# Fitting a minibinder to a Mucilaginibacter DUF2750 protein

A tryptophan sits on one of the target's helices, a large aromatic ring in a stretch otherwise rich in acidic side chains. The target is a DUF2750 domain-containing protein from Mucilaginibacter, and the site spans that helix and nearby strands and loops. All the structures and binding outcomes here came from computation, not from measurement.

The target sequence: MLQEIATIQLKYNLFIERAAASKSVWGLKSKTGWANANSNDDEEISVIPFWSDRALAKACARDDWNRYLPVEILLAEFLESWCVEMADENVLVGANWDARMLGKEIPALEVALDILNQLKANNTALVFKNYSGVDDFIANINELPDEL

The starting binder, 94 residues long: MEEEYREYAERLYEEYQARKRRLLAEVAERAGPEGLSEEEKLAASRENRELAKAFFARLREEVEKVEDPALRKVLRKALREAIASQYPLSSLDQ

A model of the two together, with the target as the first chain:
């Protein structure tokens, strides 16, 4: 129990750190769309998983997802397009799930803030279409009404 | 019966996407040659979130109307798959 919680948190920390370092995340995509699941906490809430590394994503391309392929998503696009849109639709981010679909489910803007804070800590800049930089993006997220 | 619920889920999400595209087109029409101001961007973001919130409330109501738990799961799965097939929406041009 405690060991499993610590392992899930370590995988989330690695997701944040590696995504910020590589400036990419990976999803699993098929002809019909992106890999997805129900939230463990609320079966009406959707989760879309992402991985920090291609190999981690590929390891999960099995069973129901055996026809899915790893697809790289640039970090700026993940933050501006994916996380913002998923938050608007109450779709959670799954982070570095293992092949048994075990891992953290996080609100998309919380994931975005964690990555943006990691980029800031690393003094790493990204070019955004809608924001002048990492600090501007963080400020815009913090201005949004909570909840939803 | 399952096929009917899948088709219904796709229609509901397509209706939402159509409304979202209309909103984005209206926002683009408001933009001058210099684009949107920061205030206009924030206002558009609020409008988009309210549209999504209203749609999700409607989805919840539609799922709750289905008495059979097995069919309710079919509808939820179909809605989830429809949502995941369309990302990223914000990169689409209208």
């Amino acid at each position: 129990m405690l060991q499993e919680i610590a392992t899930i948190q370590l995988k989330y920390n690695l997701f944040i750190e590696r995504a910020a370092a590589s400036k990419s995340v990976w999803g699993l995509k098929s002809k019909t769309g992106w890999a997805n699941a129900n939230s463990n906490d609320d079966e009406e809430i959707s989760v879309i998983p992402f991985w920090s590394d291609r190999a981690l994503a590929k390891a999960c391309a099995r069973d129901d997802w055996n026809r899915y392929l790893p697809v790289e998503i640039l970090l700026a696009e993940f933050l501006e397009s994916w996380c913002v849109e998923m938050a608007d639709e109450n779709v959670l981010v799954g982070a570095n799930w293992d092949a048994r679909m075990l891992g953290k489910e996080i609100p998309a803007l919380e994931v975005a803030l964690d990555i943006l804070n990691q980029l800031k800590a690393n003094n790493t800049a990204l070019v955004f279409k809608n924001y002048s930089g990492v600090d501007d993006f963080i400020a815009n997220i913090n201005e949004l009404p909570d909840e939803l | 019966m399952e096929e009917e619920y899948r088709e219904y889920a796709e229609r509901l999400y397509e209706e939402y996407q159509a409304r979202k595209r209309r909103l984005l087109a209206e926002v683009a029409e408001r933009a001058g040659p210099e684009g949107l101001s920061e205030e206009e961007k924030l206002a558009a973001s609020r409008e988009n979130r309210e549209l999504a919130k209203a749609f999700f409330a409607r989805l919840r109501e539609e799922v709750e109307k289905v008495e059979d738990p097995a069919l309710r799961k079919v509808l939820r799965k179909a809605l989830r798959e429809a949502i995941a097939s369309q990302y990223p929406l914000s990169s689409l041009d209208q």

The binder began with three helices and a tail loop facing the site. Its tail lay against the target's Trp82, its third helix ran past the target's Asn36 and Glu44, and its first helix reached the target's Glu89. Each mutant was compared with the baseline, the best design up to that point.

1. Binder Arg76 to Phe, in the third helix, and Tyr87 to Met, in the tail, increased predicted affinity. Arg76 had formed salt bridges with the target's Glu43 and Glu44, whereas Phe only rested against Glu44. Met87 kept the tyrosine's packing against the target's Trp82, Glu85 and Met86, but lost Ile48 and the hydrogen bonds to Trp34 and Glu89. Nearby, binder Ile83 and Ala84 gained contact with the target's Val91 and Trp34. A closer nonpolar fit may have outweighed the lost polar bonds, though neither swap was tested alone. Both entered the baseline.

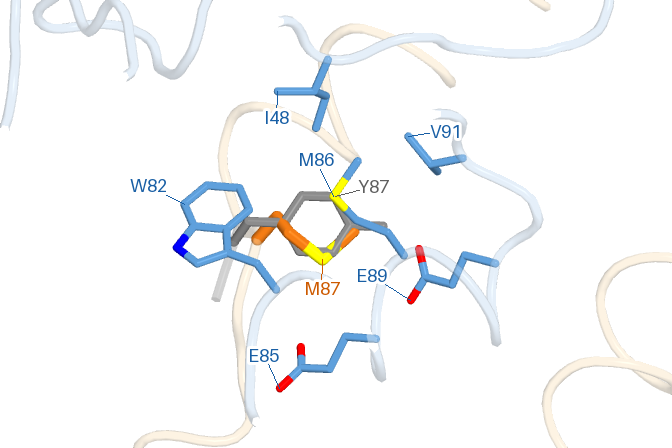
Binder Tyr87 to Met beside the target's Trp82, Glu85, Met86 and Glu89, with the old side chain gray, the new one orange and target residues blue. Here and below, any dashes link polar atoms that lie close in one sampled model; the discussion ignores those that don't recur across predictions.

2. Binder Ala84 to Val, in the third helix, ranked far worse. The alanine had nestled against the target's Trp34 and Asn36, with a backbone-to-backbone hydrogen bond to Trp34. Valine added contact with the target's Ile48 but lost that bond, and several of the first helix's contacts with the target's Glu85 and Glu89 disappeared. The branched side chain probably held apart two backbones that needed to be close.

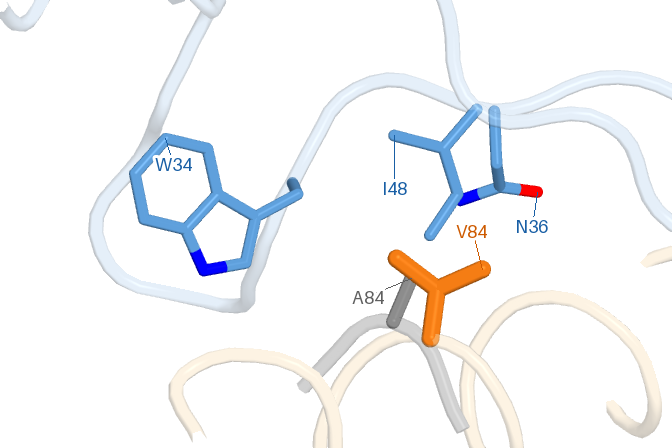
Binder Ala84 to Val, with the target's Trp34, Asn36 and Ile48.

3. Binder Pro88 to Ala, in the tail, was predicted to be severely damaging. The proline had lain against the target's Ser81 and Trp82, and without it the binder could not be placed reliably. Proline rings pair well with aromatic side chains and also restrict the backbone, so alanine may have cost both packing and loop shape.

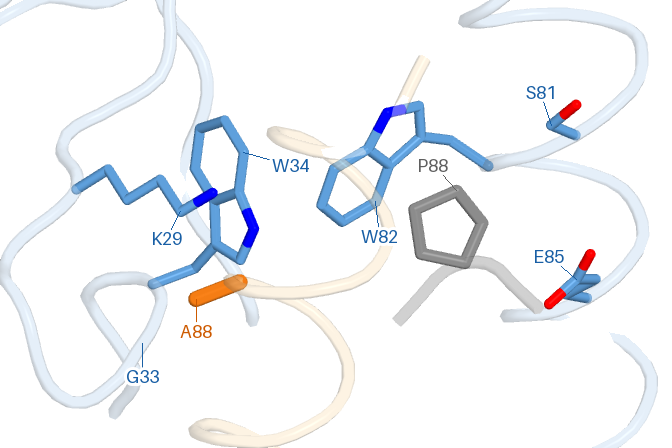
Binder Pro88 to Ala, laid onto the earlier pose, near the target's Trp34, Ser81 and Trp82.

4. Binder Lys20 to Arg, in the first helix, together with Ala84 to Met, was far inferior by the score. Lys20 had formed salt bridges with the target's Glu85 and Glu89, and Ala84 had sat tight against Trp34. The mutant gave no trustworthy complex. Since arginine preserves the charge and valine had already fared badly at 84, crowding by methionine is the likelier cause, though the pair cannot be separated.

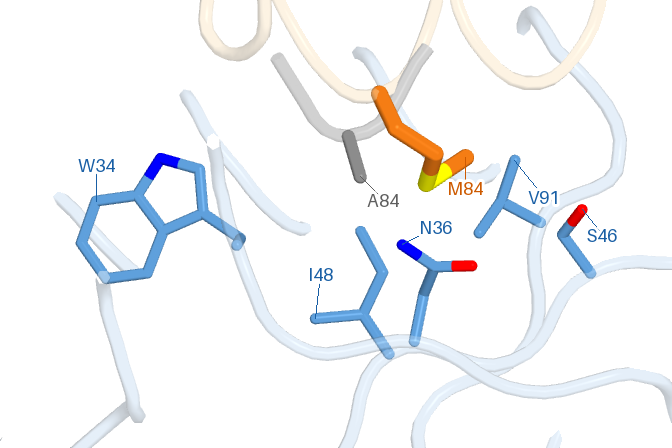
Binder Ala84 to Met, with the target's Trp34, Asn36, Ser46 and Ile48.

5. With binder Leu89 to Arg, in the tail, predicted affinity decreased. A positive charge might seem suited to this acidic helix, but arginine only retained the leucine's backbone hydrogen bond to the target's Glu85 and made no salt bridge. Meanwhile, binder Lys20 lost its own bridge to Glu85, and Lys41 lost a hydrogen bond to the target's Asn130. The added charge apparently disturbed existing pairings without finding a partner.

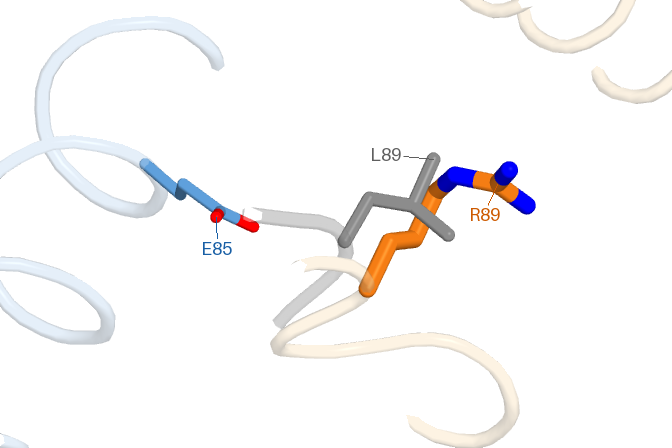
Binder Leu89 to Arg beside the target's Glu85.

6. Binder Lys73 to Leu, in the third helix, was predicted to be tolerated, ranking about the same. Lysine had only grazed the target's Glu43, while leucine packed against it. Extra nonpolar contact with this acidic loop residue seemed to be worth little, and the swap was not kept.

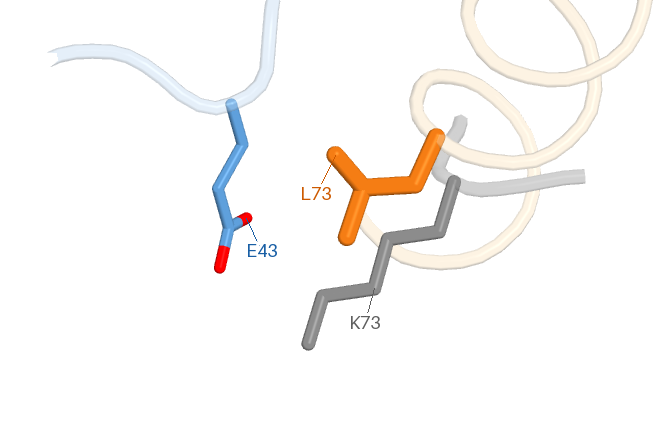
Binder Lys73 to Leu beside the target's Glu43.

7. Binder Ala9 to Met, in the first helix, ranked better. Neither residue made steady contact with the target. Elsewhere, binder Arg49 gained a hydrogen bond to the backbone of the target's Pro145, and Arg80 lost one to the backbone of Asn36. These contacts do not explain the gain, although methionine may have improved the binder's internal packing. Met9 joined the baseline.

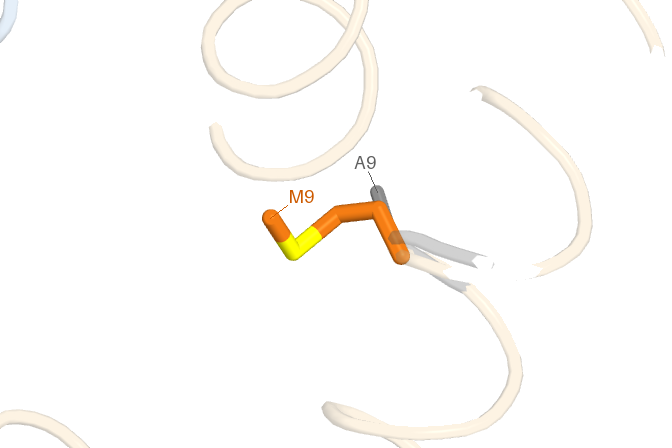
Binder Ala9 to Met, with no target residue close enough to draw.

8. Binder Ser45 to Ala, Arg46 to Tyr and Lys53 to Met, all in the second helix, were together inferior by the score. Only Ser45 had even brushed the target, at Leu144, and none of the replacements made lasting contact. The binder shifted, and its Tyr13 and Tyr16 lost their hydrogen bonds to the target's Glu89. Removing two positive charges near an acidic surface may have hurt, but no single swap can be blamed.

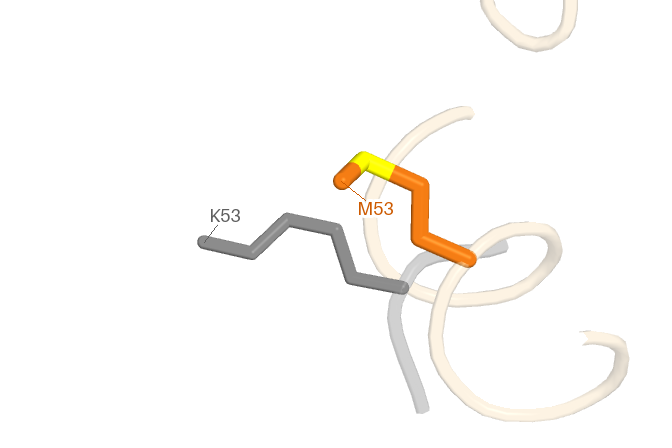
Binder Lys53 to Met, with the old binder laid onto the new pose and no target residue close enough to draw.

9. Binder Ser85 to Thr, in the third helix, left predicted affinity essentially unchanged. Serine had been in marginal contact with the target's Thr32 and Gly33, and threonine formed a hydrogen bond to the Thr32 backbone. The pose moved, bringing the binder's second helix against the target's Glu85, Lys129 and Asn130 while the two tyrosines again lost their bonds to Glu89. Gains and losses may have cancelled, and the baseline kept its serine.

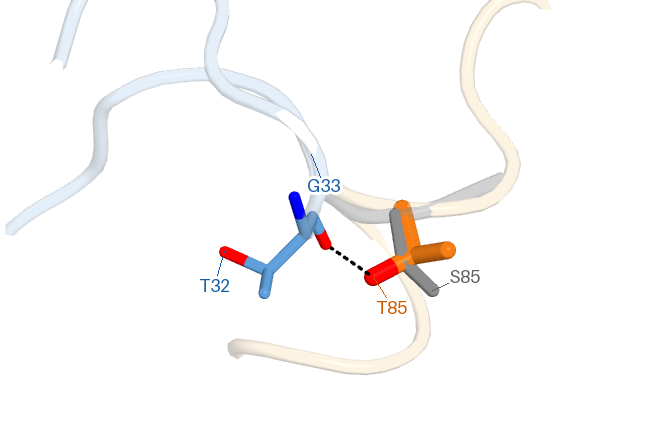
Binder Ser85 to Thr, with the target's Thr32 and Gly33.

10. For binder Pro88 to Glu, predicted affinity fell steeply. In place of the proline's fit against the target's Ser81 and Trp82, there was no dependable binding arrangement. A negative charge near the target's Glu85 could be unfavorable, but neutral alanine had also ranked far worse, which points to the missing proline ring as the shared problem.

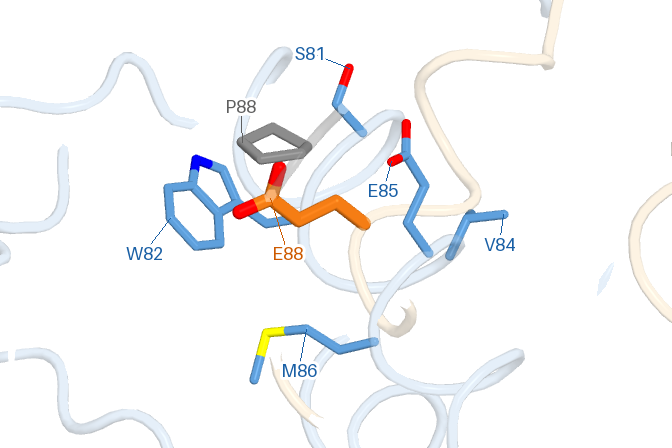
Binder Pro88 to Glu, laid onto the earlier pose, near the target's Ser81, Trp82 and Glu85.

11. Binder Tyr16 to Trp, in the first helix, with Leu42 to Phe, in the second, ranked worse. Tyr16 had packed against the target's Glu89 and hydrogen bonded to it, while tryptophan made no steady contact. Leu42 had skimmed the target's Asn140, and Phe settled against Asn130 as the binder shifted. Losing the tyrosine's bond is a tempting explanation, but that bond had also vanished in the Thr85 mutant at no net cost, so the cause remained unclear.

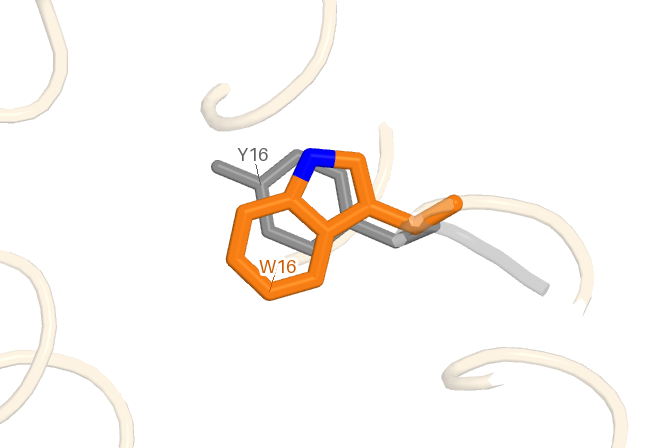
Binder Tyr16 to Trp, with the old binder laid onto the new pose and no target residue close enough to draw.

12. Binder Phe56 to Leu, in the second helix, with Ala70 to Glu and Ala82 to Gln, in the third, was predicted to be advantageous. Leucine made only faint contact with the target's Glu89, where phenylalanine had packed, and positions 70 and 82 stayed off the interface. The pose shifted, and the two tyrosines lost their bonds to Glu89. In exchange, binder Lys53 formed a salt bridge with the target's Asp88, Arg49 packed against Glu85, and Arg72 met Glu44. Similar changes had accompanied the previous, lower-ranked mutant, so they cannot fully account for the gain. All three swaps were carried forward, with no individual credit.

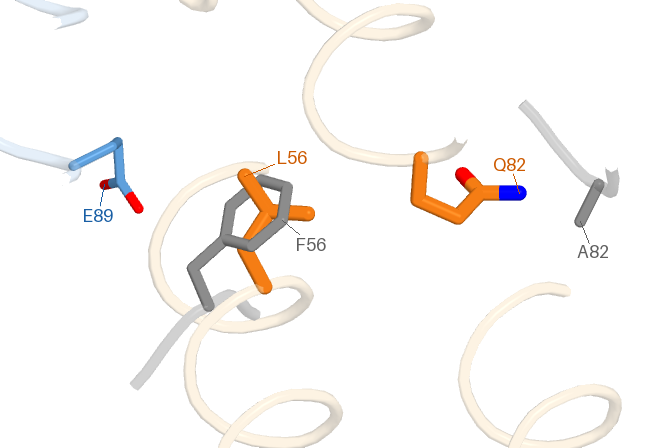
Binder Phe56 to Leu and Ala82 to Gln, with the old binder laid onto the new pose and the target's Glu89 drawn.

13. Combining binder Arg60 to Gln in the second helix, Glu81 to Ser in the third and Leu89 to Ile in the tail sharply decreased predicted affinity. Glutamine gave up Arg60's salt bridge to the target's Glu89. Isoleucine kept the backbone bond to the target's Glu85 but lost Leu89's packing against Glu89. Serine still hydrogen bonded to the target's Asn36 and added a backbone bond. New salt bridges to the target's Glu43 came with the loss of binder Arg72's bridge to Glu44. Giving up two contacts with the target's Glu89 at once plausibly contributed to the drop.

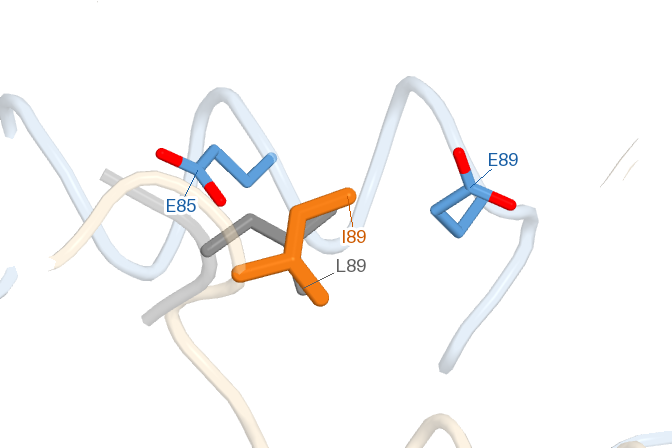
Binder Leu89 to Ile, with the target's Glu85 and Glu89.

14. Binder Phe76 to Thr with Pro88 to Asn ranked far below the baseline. Phe76 had covered the target's Glu44 and Ile45, and Pro88 its Ser81 and Trp82. With small polar residues at both positions, the modelled placement became uncertain. The earlier single swaps suggest that losing the proline was enough, so little can be concluded about threonine.

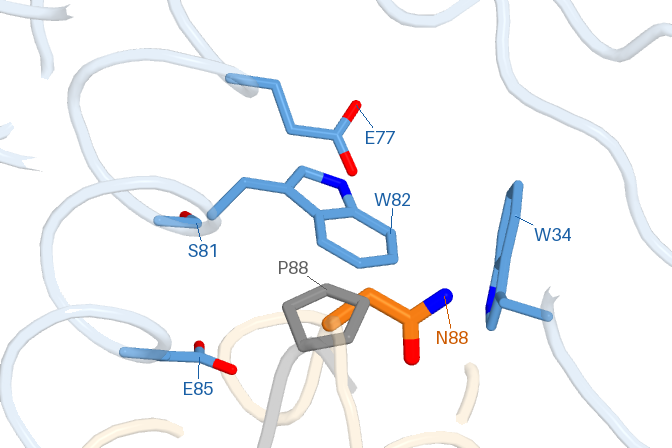
Binder Pro88 to Asn, near the target's Trp34, Ser81, Trp82 and Glu85.

15. Binder Arg80 to Leu, in the third helix, with Pro88 to His and Leu89 to Lys, was predicted to be highly damaging. Arg80 had hydrogen bonded to the target's Asn36 and Asn38 while lying across Ala37 and Ser46, and leucine's side chain cannot form such bonds. The two tail residues had held the target's helix from Ser81 to Glu89. No credible pose emerged, and the missing proline again obscured what the other swaps did.

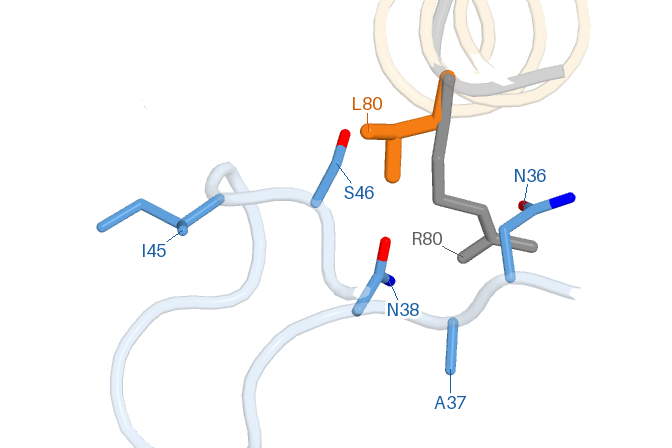
Binder Arg80 to Leu, laid onto the earlier pose, with the target's Asn36, Ala37, Asn38 and Ser46.

16. Binder Leu42 to Asp, Phe76 to Val and Arg80 to Ile were together much inferior by the score. Asp42 turned a glancing contact with the target's Lys129 into a salt bridge. However, Val76 reached only the target's Glu44, losing Ile45, and Ile80 kept most of the arginine's packing but neither of its hydrogen bonds to the asparagines. Binder Ala84 also lost its backbone bond and packing with the target's Trp34. One peripheral salt bridge apparently could not offset a looser third helix.

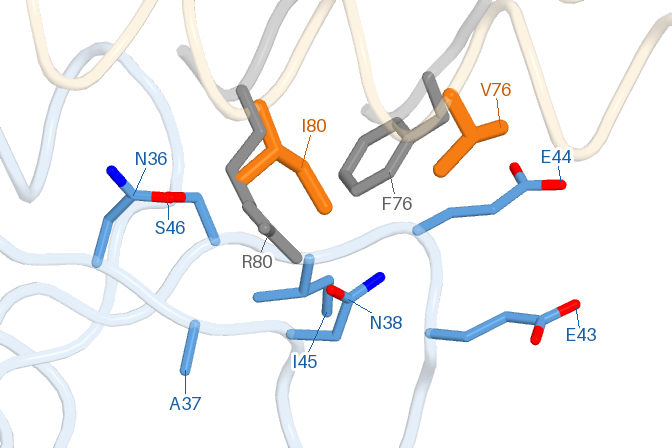
Binder Arg80 to Ile and Phe76 to Val, with the target's Asn36, Asn38, Glu44, Ile45 and Ser46.

The best design overall was mutant 12, which ranked far better than the start and had a confidently predicted interface. It carried Ala9 to Met, Phe56 to Leu, Ala70 to Glu, Arg76 to Phe, Ala82 to Gln and Tyr87 to Met.

Its sequence: MEEEYREYMERLYEEYQARKRRLLAEVAERAGPEGLSEEEKLAASRENRELAKAFLARLREEVEKVEDPELRKVLFKALREQIASQMPLSSLDQ

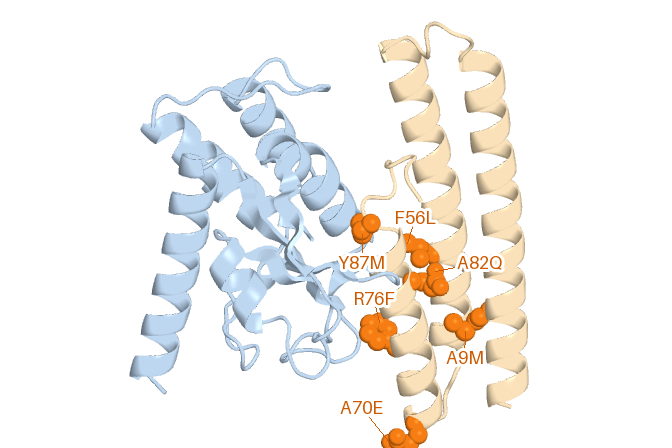
The final complex, with the target pale blue, the binder pale orange and the side chains that differ from the start shown as orange spheres.

The predictions favor a binder with proline at 88 against the target's Ser81 and Trp82, and alanine at 84, small enough to allow a backbone bond to the target's Trp34. Single swaps support both. With less certainty, because they changed in combination, they favor a flexible nonpolar Met87 against the target's Trp82 and Met86, a broad Phe76 over its Glu44 and Ile45, and Arg80 hydrogen bonding to its two asparagines. Around this core, the best model paired binder Arg49 and Lys53 with the target's Asp88, Arg60 with Glu89 and Arg72 with Glu44, while binder Leu89 and Ser90 held the target's Glu85 through backbone bonds. The changes to avoid, by these predictions, are replacing the proline, adding bulk at 84, putting a positive charge at 89, and trading the third helix's central contacts for new ones at the edge.